# Substitutions in a minibinder for a cyclophilin-like domain-containing protein

The target is a cyclophilin-like domain-containing protein.

Target sequence: MSFTKFLTPVAALCVAASMACAQETKGDSMIPITVTAGETVLTATLDDTPAGRDFAALMPLELTLRDYHGIEKIADLPRKLDTTGAPRAYEPKTGDITLYAPWGNLAIFYKPFANSPGLVRLGAFDGSLEALMSNPTVRFERAE

Starting binder sequence: SFKEELQALYDDYVNGGGMTFKELLERISIIVEDLVEEEDLSEDEFNEYAAFVREVIIKLIQQQ

Folding the sequences together gives this model.
């Protein structure tokens, strides 16, 4: 009777409960991806929004990035993304992956910029994006 | 219009007056908020105004 209180399954459930606490943060529904720049594999996380999912749907995707005014790296996308429900402006931060809806291009910010109408956040790099500065051709893949 | 408002603000800053760059950015932010809230614009009209706003901001930052 009383032995059921501390079965090893309970200890496993405590480990699962720790994973469940982490899973509560998973309720945010994020899309992990990799971005390969030369020999470096970077990780990033896309928002689970129509635009973030639609960007993920293009993968695997190879783009050649260009610098834009010393603030961001840009590339054209092969089609228009679905921006349903996106706010009509966004203030980008360093590491953000965005869509600029007026021109339909991808824009990756390595500096902050002003609140910009037509800018849609797709997600952000998890850490440093330094490898993008010296490797203009990059490959985006879902990190299943 | 948002273009006229932004152009007038840009002209006042460049030609005038005593407005600090910080004050300019704050006023541009108000114009952006008004544009975002404007419900009468088609997608194409919004994108045209959005591109104009952003190009003006870039130009101002580069002149700093």
């Amino acid at each position: 009777m009383s032995f059921t209180k501390f079965l090893t399954p309970v200890a496993a459930l405590c480990v699962a409960a720790s994973m469940a606490c982490a899973q509560e943060t998973k309720g945010d529904s994020m899309i992990p991806i990799t971005v390969t720049a030369g020999e470096t594999v970077l990780t990033a996380t896309l928002d689970d929004t129509p635009a973030g999912r639609d960007f993920a749907a293009l993968m695997p995707l190879e783009l050649t990035l260009r610098d834009y005014h010393g603030i961001e790296k840009i590339a054209d996308l092969p089609r228009k993304l679905d921006t349903t429900g996106a706010p009509r402006a966004y203030e980008p931060k360093t590491g953000d992956i965005t869509l600029y809806a007026p021109w339909g291009n991808l824009a990756i910010f390595y500096k902050p910029f002003a609140n910009s109408p037509g800018l849609v956040r797709l997600g952000a790099f998890d850490g440093s994006l330094e490898a993008l500065m010296s490797n203009p051709t990059v490959r985006f893949e879902r990190a299943e | 219009s948002f273009k006229e408002e932004l152009q007038a603000l840009y002209d006042d800053y460049v030609n005038g007056g005593g407005m600090t760059f910080k004050e300019l950015l704050e006023r541009i932010s108000i114009i952006v908020e008004d544009l975002v809230e404007e419900e009468d614009l088609s997608e194409d009209e919004f994108n045209e105004y959005a591109a104009f706003v952003r190009e003006v901001i870039i130009k101002l930052i580069q002149q700093q």

All structures and outcomes described here are model predictions, and none comes from an experiment.

## L24->A

The binder's L24, in helix 2, makes no lasting contact with the target. What does shortening it to alanine do?

Result: Computed binding goes up, and this mutant becomes the parent, the design on which further substitutions are made. A24 makes no lasting contact either, and binder Q62 loses its hydrogen bond to target H69, so the contacts do not explain the gain.

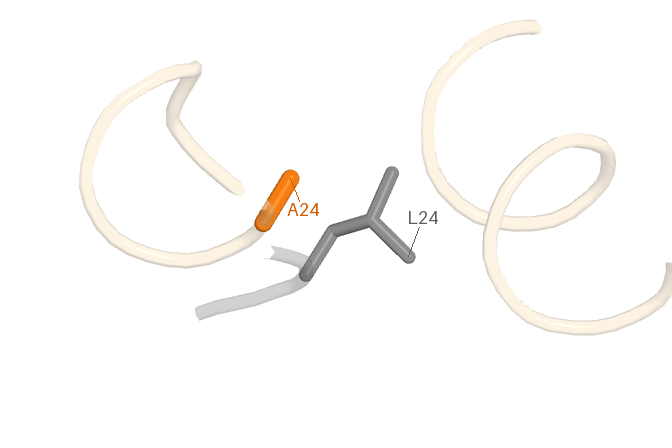
L24->A, with no target residue near enough to draw; close-ups show the old side chain in gray, the new in orange and target residues in blue. In every panel, a dashed line is a polar contact in that particular model; the description keeps to bonds found in a majority of the models.

## V32->Y

Binder V32, in helix 2, rests against target P117. How does tyrosine fare there?

Result: It is strongly disfavored by the calculation. Y32 still meets P117, but binder L35 and F46 no longer do. The large ring probably keeps its neighbors from closing around the proline.

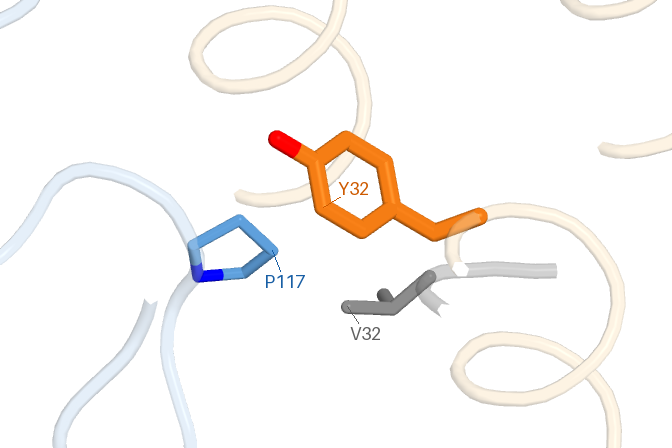
V32->Y beside target P117, with the old binder overlaid on the new pose.

## V32->Q + A50->M + A51->M + R54->Y

Binder V32 and A50 contact target P117, A51 grazes target Y100 and W103, and R54 lies against Y100 while forming a salt bridge with target E72. What happens when all four change?

Result: Computed binding falls sharply, and the mutant cannot be placed reliably on the target. Larger side chains at 32, 50 and 51 may crowd the interface, but no single substitution can be blamed.

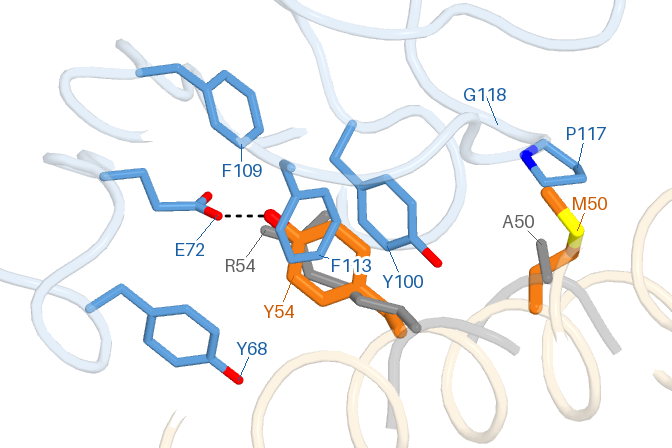
R54->Y and A50->M near target Y68, E72, Y100, F113 and P117.

## R54->N

Binder R54, in helix 3, pairs with target E72 and leans on Y100. What if it becomes a shorter, uncharged asparagine?

Result: The substitution is predicted to be neutral, and the parent stays. N54 keeps the Y100 contact without the salt bridge, while binder Q62 regains its hydrogen bond to target H69. The charge pair seems dispensable, or its loss is offset.

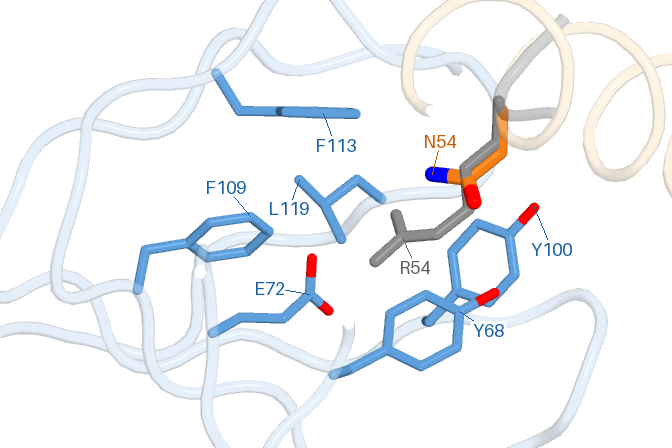
R54->N near target Y68, E72, Y100 and F113.

## A50->K

Binder A50, in helix 3, sits against target P117. What does lysine do in its place?

Result: It is predicted to weaken binding greatly, and no dependable pose emerges. This spot likely has too little room for a long side chain and no partner for its charge.

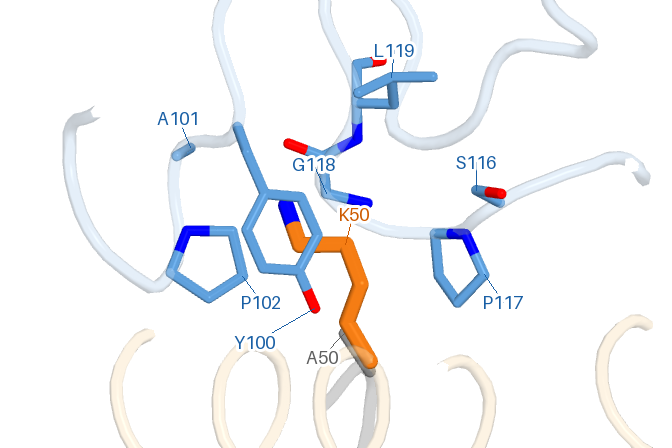
A50->K, overlaid on the parent's pose, near target Y100, P102 and P117.

## F46->L

Binder F46, in helix 3, touches target R88 and P117. How does leucine compare?

Result: Computed binding goes down. L46 touches the same residues, but other contacts shift. Binder L25 and I28 reach target A114, and binder S29 hydrogen-bonds to the backbone of target N115. Meanwhile, binder L35, I57 and I58 lose target P117, A114 and F113, respectively. The aromatic ring may hold the helices in a better orientation.

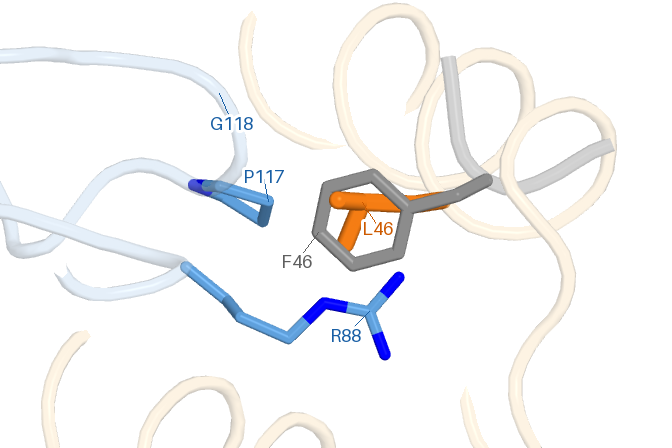
F46->L beside target R88, P117 and G118.

## V36->D

Binder V36, in helix 2, lies against target R88 and makes a backbone hydrogen bond with it. What comes of putting aspartate next to that arginine?

Result: The substitution is predicted to be highly deleterious. D36 only brushes R88, with no salt bridge. Binder A51, I61 and Q62 gain contacts with target Y100, I71 and H69, but these do not compensate. Valine's nonpolar surface apparently suits the arginine better than an opposite charge does.

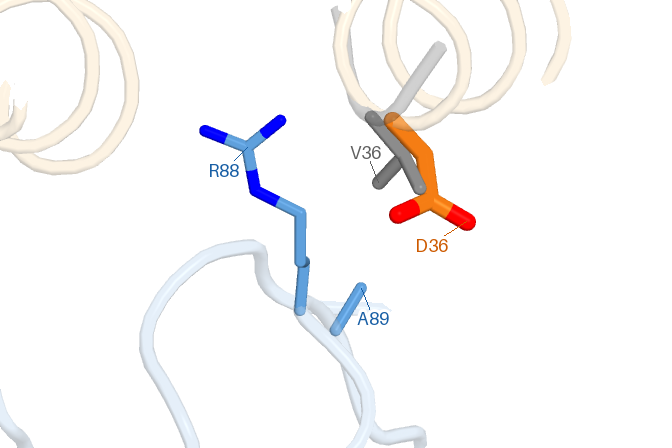
V36->D beside target R88 and A89.

## R54->K

Binder R54 contacts target Y100 and forms a salt bridge with E72. What changes when lysine supplies the positive charge?

Result: Lysine is predicted to strengthen binding, and the mutant becomes the parent. K54 keeps both interactions and also meets target Y68 and F113. Binder A51 gains a backbone hydrogen bond to Y100 and contact with target W103, and Q62 again bonds to target H69. Lysine's slim chain probably fits among the aromatic rings better than arginine's broad tip, and reaches farther than asparagine.

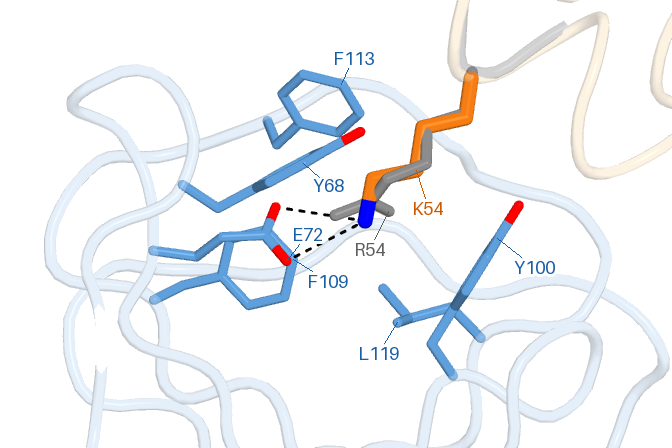
R54->K among target Y68, E72, Y100 and F113.

## V36->A + E38->K + V53->R + K54->A

Binder V36 and the loop residue E38 make backbone hydrogen bonds with target R88, V53 touches target P117, and K54 contacts target Y68, E72, Y100 and F113. What follows from replacing them together?

Result: The calculation heavily disfavors this mutant and finds no trustworthy pose. The alanines remove contact surface, K38 may repel R88, and R53 puts bulk and charge beside P117. Any of these could contribute.

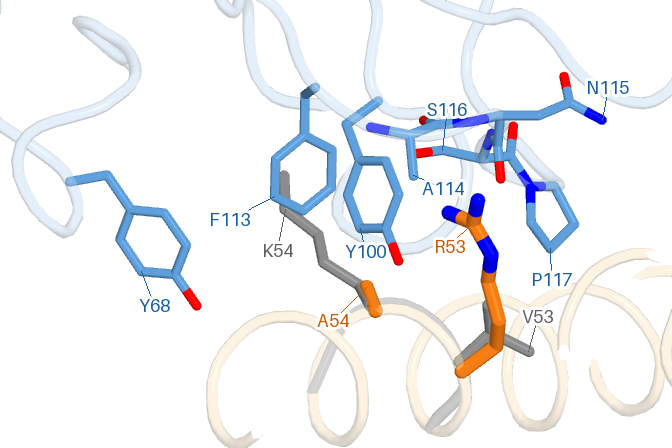
V53->R and K54->A, overlaid on the parent's pose, near target Y68, Y100, F113 and P117.

## F52->A

Binder F52 lies in helix 3 without a persistent target contact. What is the effect of removing its ring?

Result: Computed binding is essentially unchanged, so the substitution is not kept. A52 also stays clear of the target, suggesting that the ring adds little to the interface.

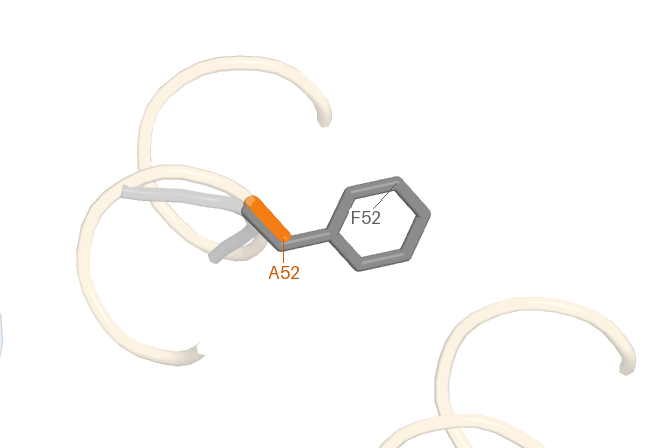
F52->A, with no target residue close enough to show.

## A50->G

In the current parent, binder A50 touches target P117 and makes a backbone hydrogen bond with Y100. How does glycine perform?

Result: Computed binding drops steeply. G50 only skims those residues. Binder V32 picks up target N115, but V36 and E38 lose their hydrogen bonds to target R88, and binder E43 loses its salt bridge with target K80. Given the lysine outcome, alanine's methyl group seems just the size for this space. Glycine may also loosen the helix.

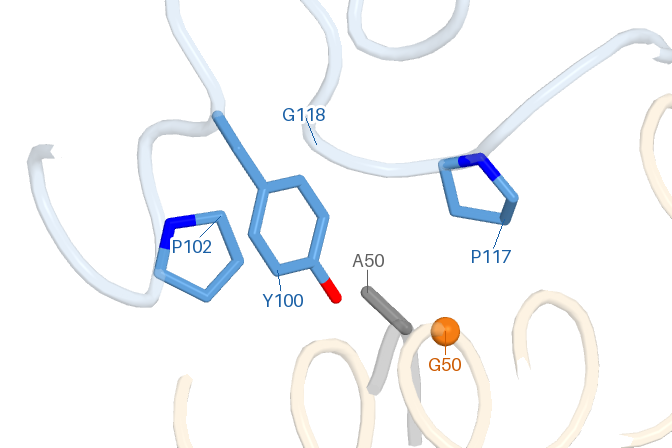
A50->G near target Y100, P102, P117 and G118.

## K3->E + E38->D + A51->P + E55->D

Binder K3, in helix 1, and E55, in helix 3, have no regular target contacts. E38 makes a backbone hydrogen bond with target R88, and A51 makes one with target Y100 while touching W103. How does this combination fare?

Result: It is predicted to be beneficial, and all four substitutions pass into the parent. P51 lies against target P102 and W103, without the Y100 bond. D38 only grazes R88, and E3 and D55 stay off the target. Proline's ring may suit the nonpolar P102 and W103 surface, but no mutant separates its effect from the others.

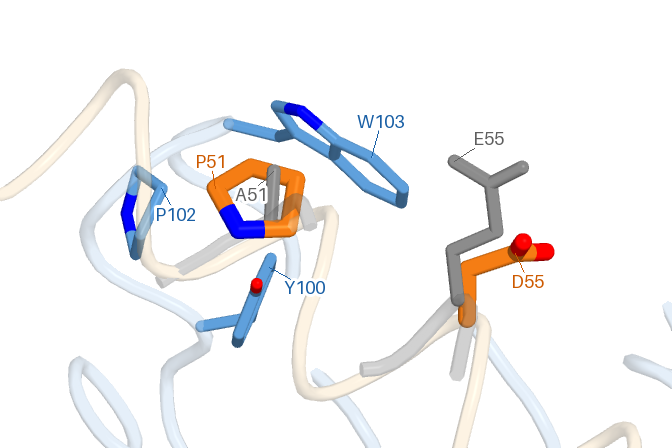
A51->P and E55->D, with target Y100, P102 and W103.

## Q62->E

Binder Q62, near the end of helix 3, hydrogen-bonds to target H69. What does an acid do here?

Result: The change is predicted to be neutral and is not adopted. E62 keeps the bond, probably because either side chain can accept a hydrogen bond from histidine.

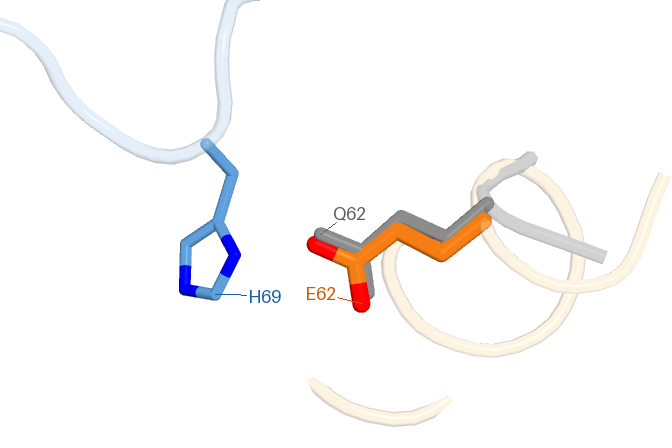
Q62->E beside target H69.

## D12->E

Binder D12, in helix 1, has no stable contact with the target. Does lengthening it matter?

Result: Computed binding holds about level, and the parent is retained. E12 has the same charge and likewise does not engage the target.

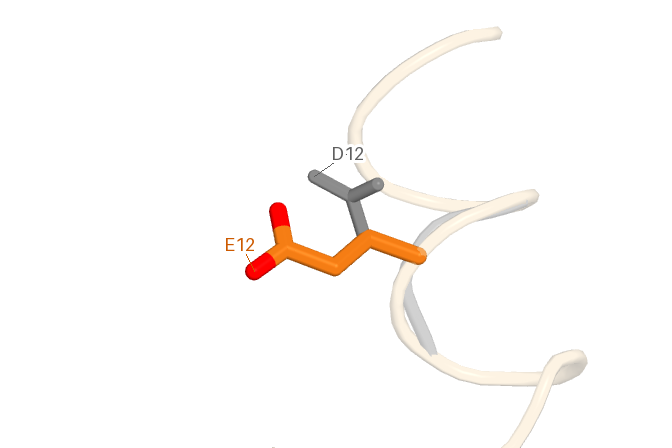
D12->E, with no target residue within drawing range.

## N47->D

Binder N47, in helix 3, rests on target P102. What happens when its amide becomes an acid?

Result: The calculation shows no clear preference, so N47 stays. D47 keeps the P102 contact, which likely depends more on shape than on charge.

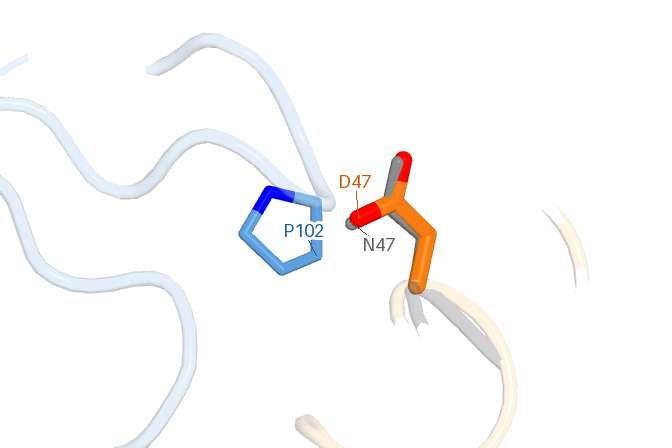
N47->D beside target P102.

## Q63->N

Binder Q63, at the end of helix 3, makes no sustained target contact. How does a shorter amide compare?

Result: Predicted binding is much the same, and the parent stands. N63 forms no lasting contact either.

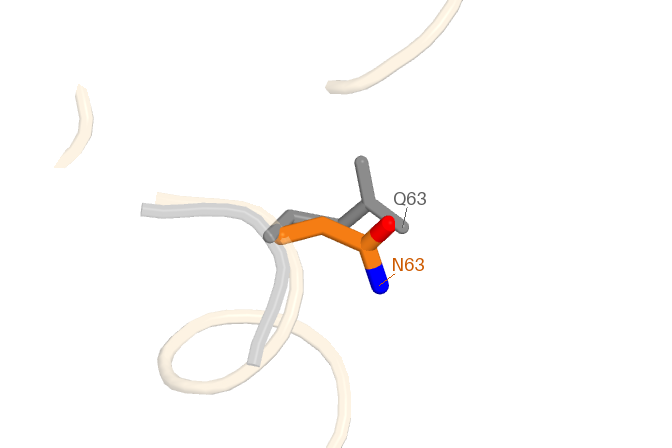
Q63->N, with no target residue near enough to appear.

## The final design

The best design carries K3->E + L24->A + E38->D + A51->P + R54->K + E55->D. Its computed binding is far above that of the starting binder, and its interface is predicted with confidence.

Final binder sequence: SFEEELQALYDDYVNGGGMTFKEALERISIIVEDLVEDEDLSEDEFNEYAPFVKDVIIKLIQQQ

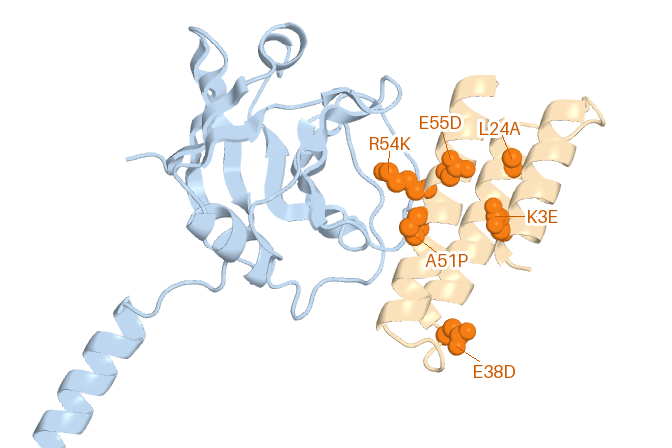
The final complex, with the target in pale blue, the binder in pale orange and side chains that differ from the start as orange spheres.

## What this target wants from a binder

The predictions favor a snug, nonpolar fit around target P117, supplied by binder V32, L35, F46, A50 and V53. Position 50 does best with alanine, and 46 prefers phenylalanine to leucine. Against target R88, they favor nonpolar contact from V36 and F46, along with V36's backbone hydrogen bond.

At the target's aromatic patch of Y68, Y100 and F113, the favored residue at binder position 54 is lysine, which lies along the rings and reaches E72. Binder I57, I58 and I61 extend the nonpolar cover over target F113 and its neighbors. Binder P51 fits against target P102 and W103, though it was favored only in combination. At the edges, an amide or an acid serves about equally at binder positions 47 and 62.

The calculations argue against a bulky ring at binder position 32, an acid at 36, lysine or glycine at 50, and several simultaneous changes in size and charge at the heart of the interface.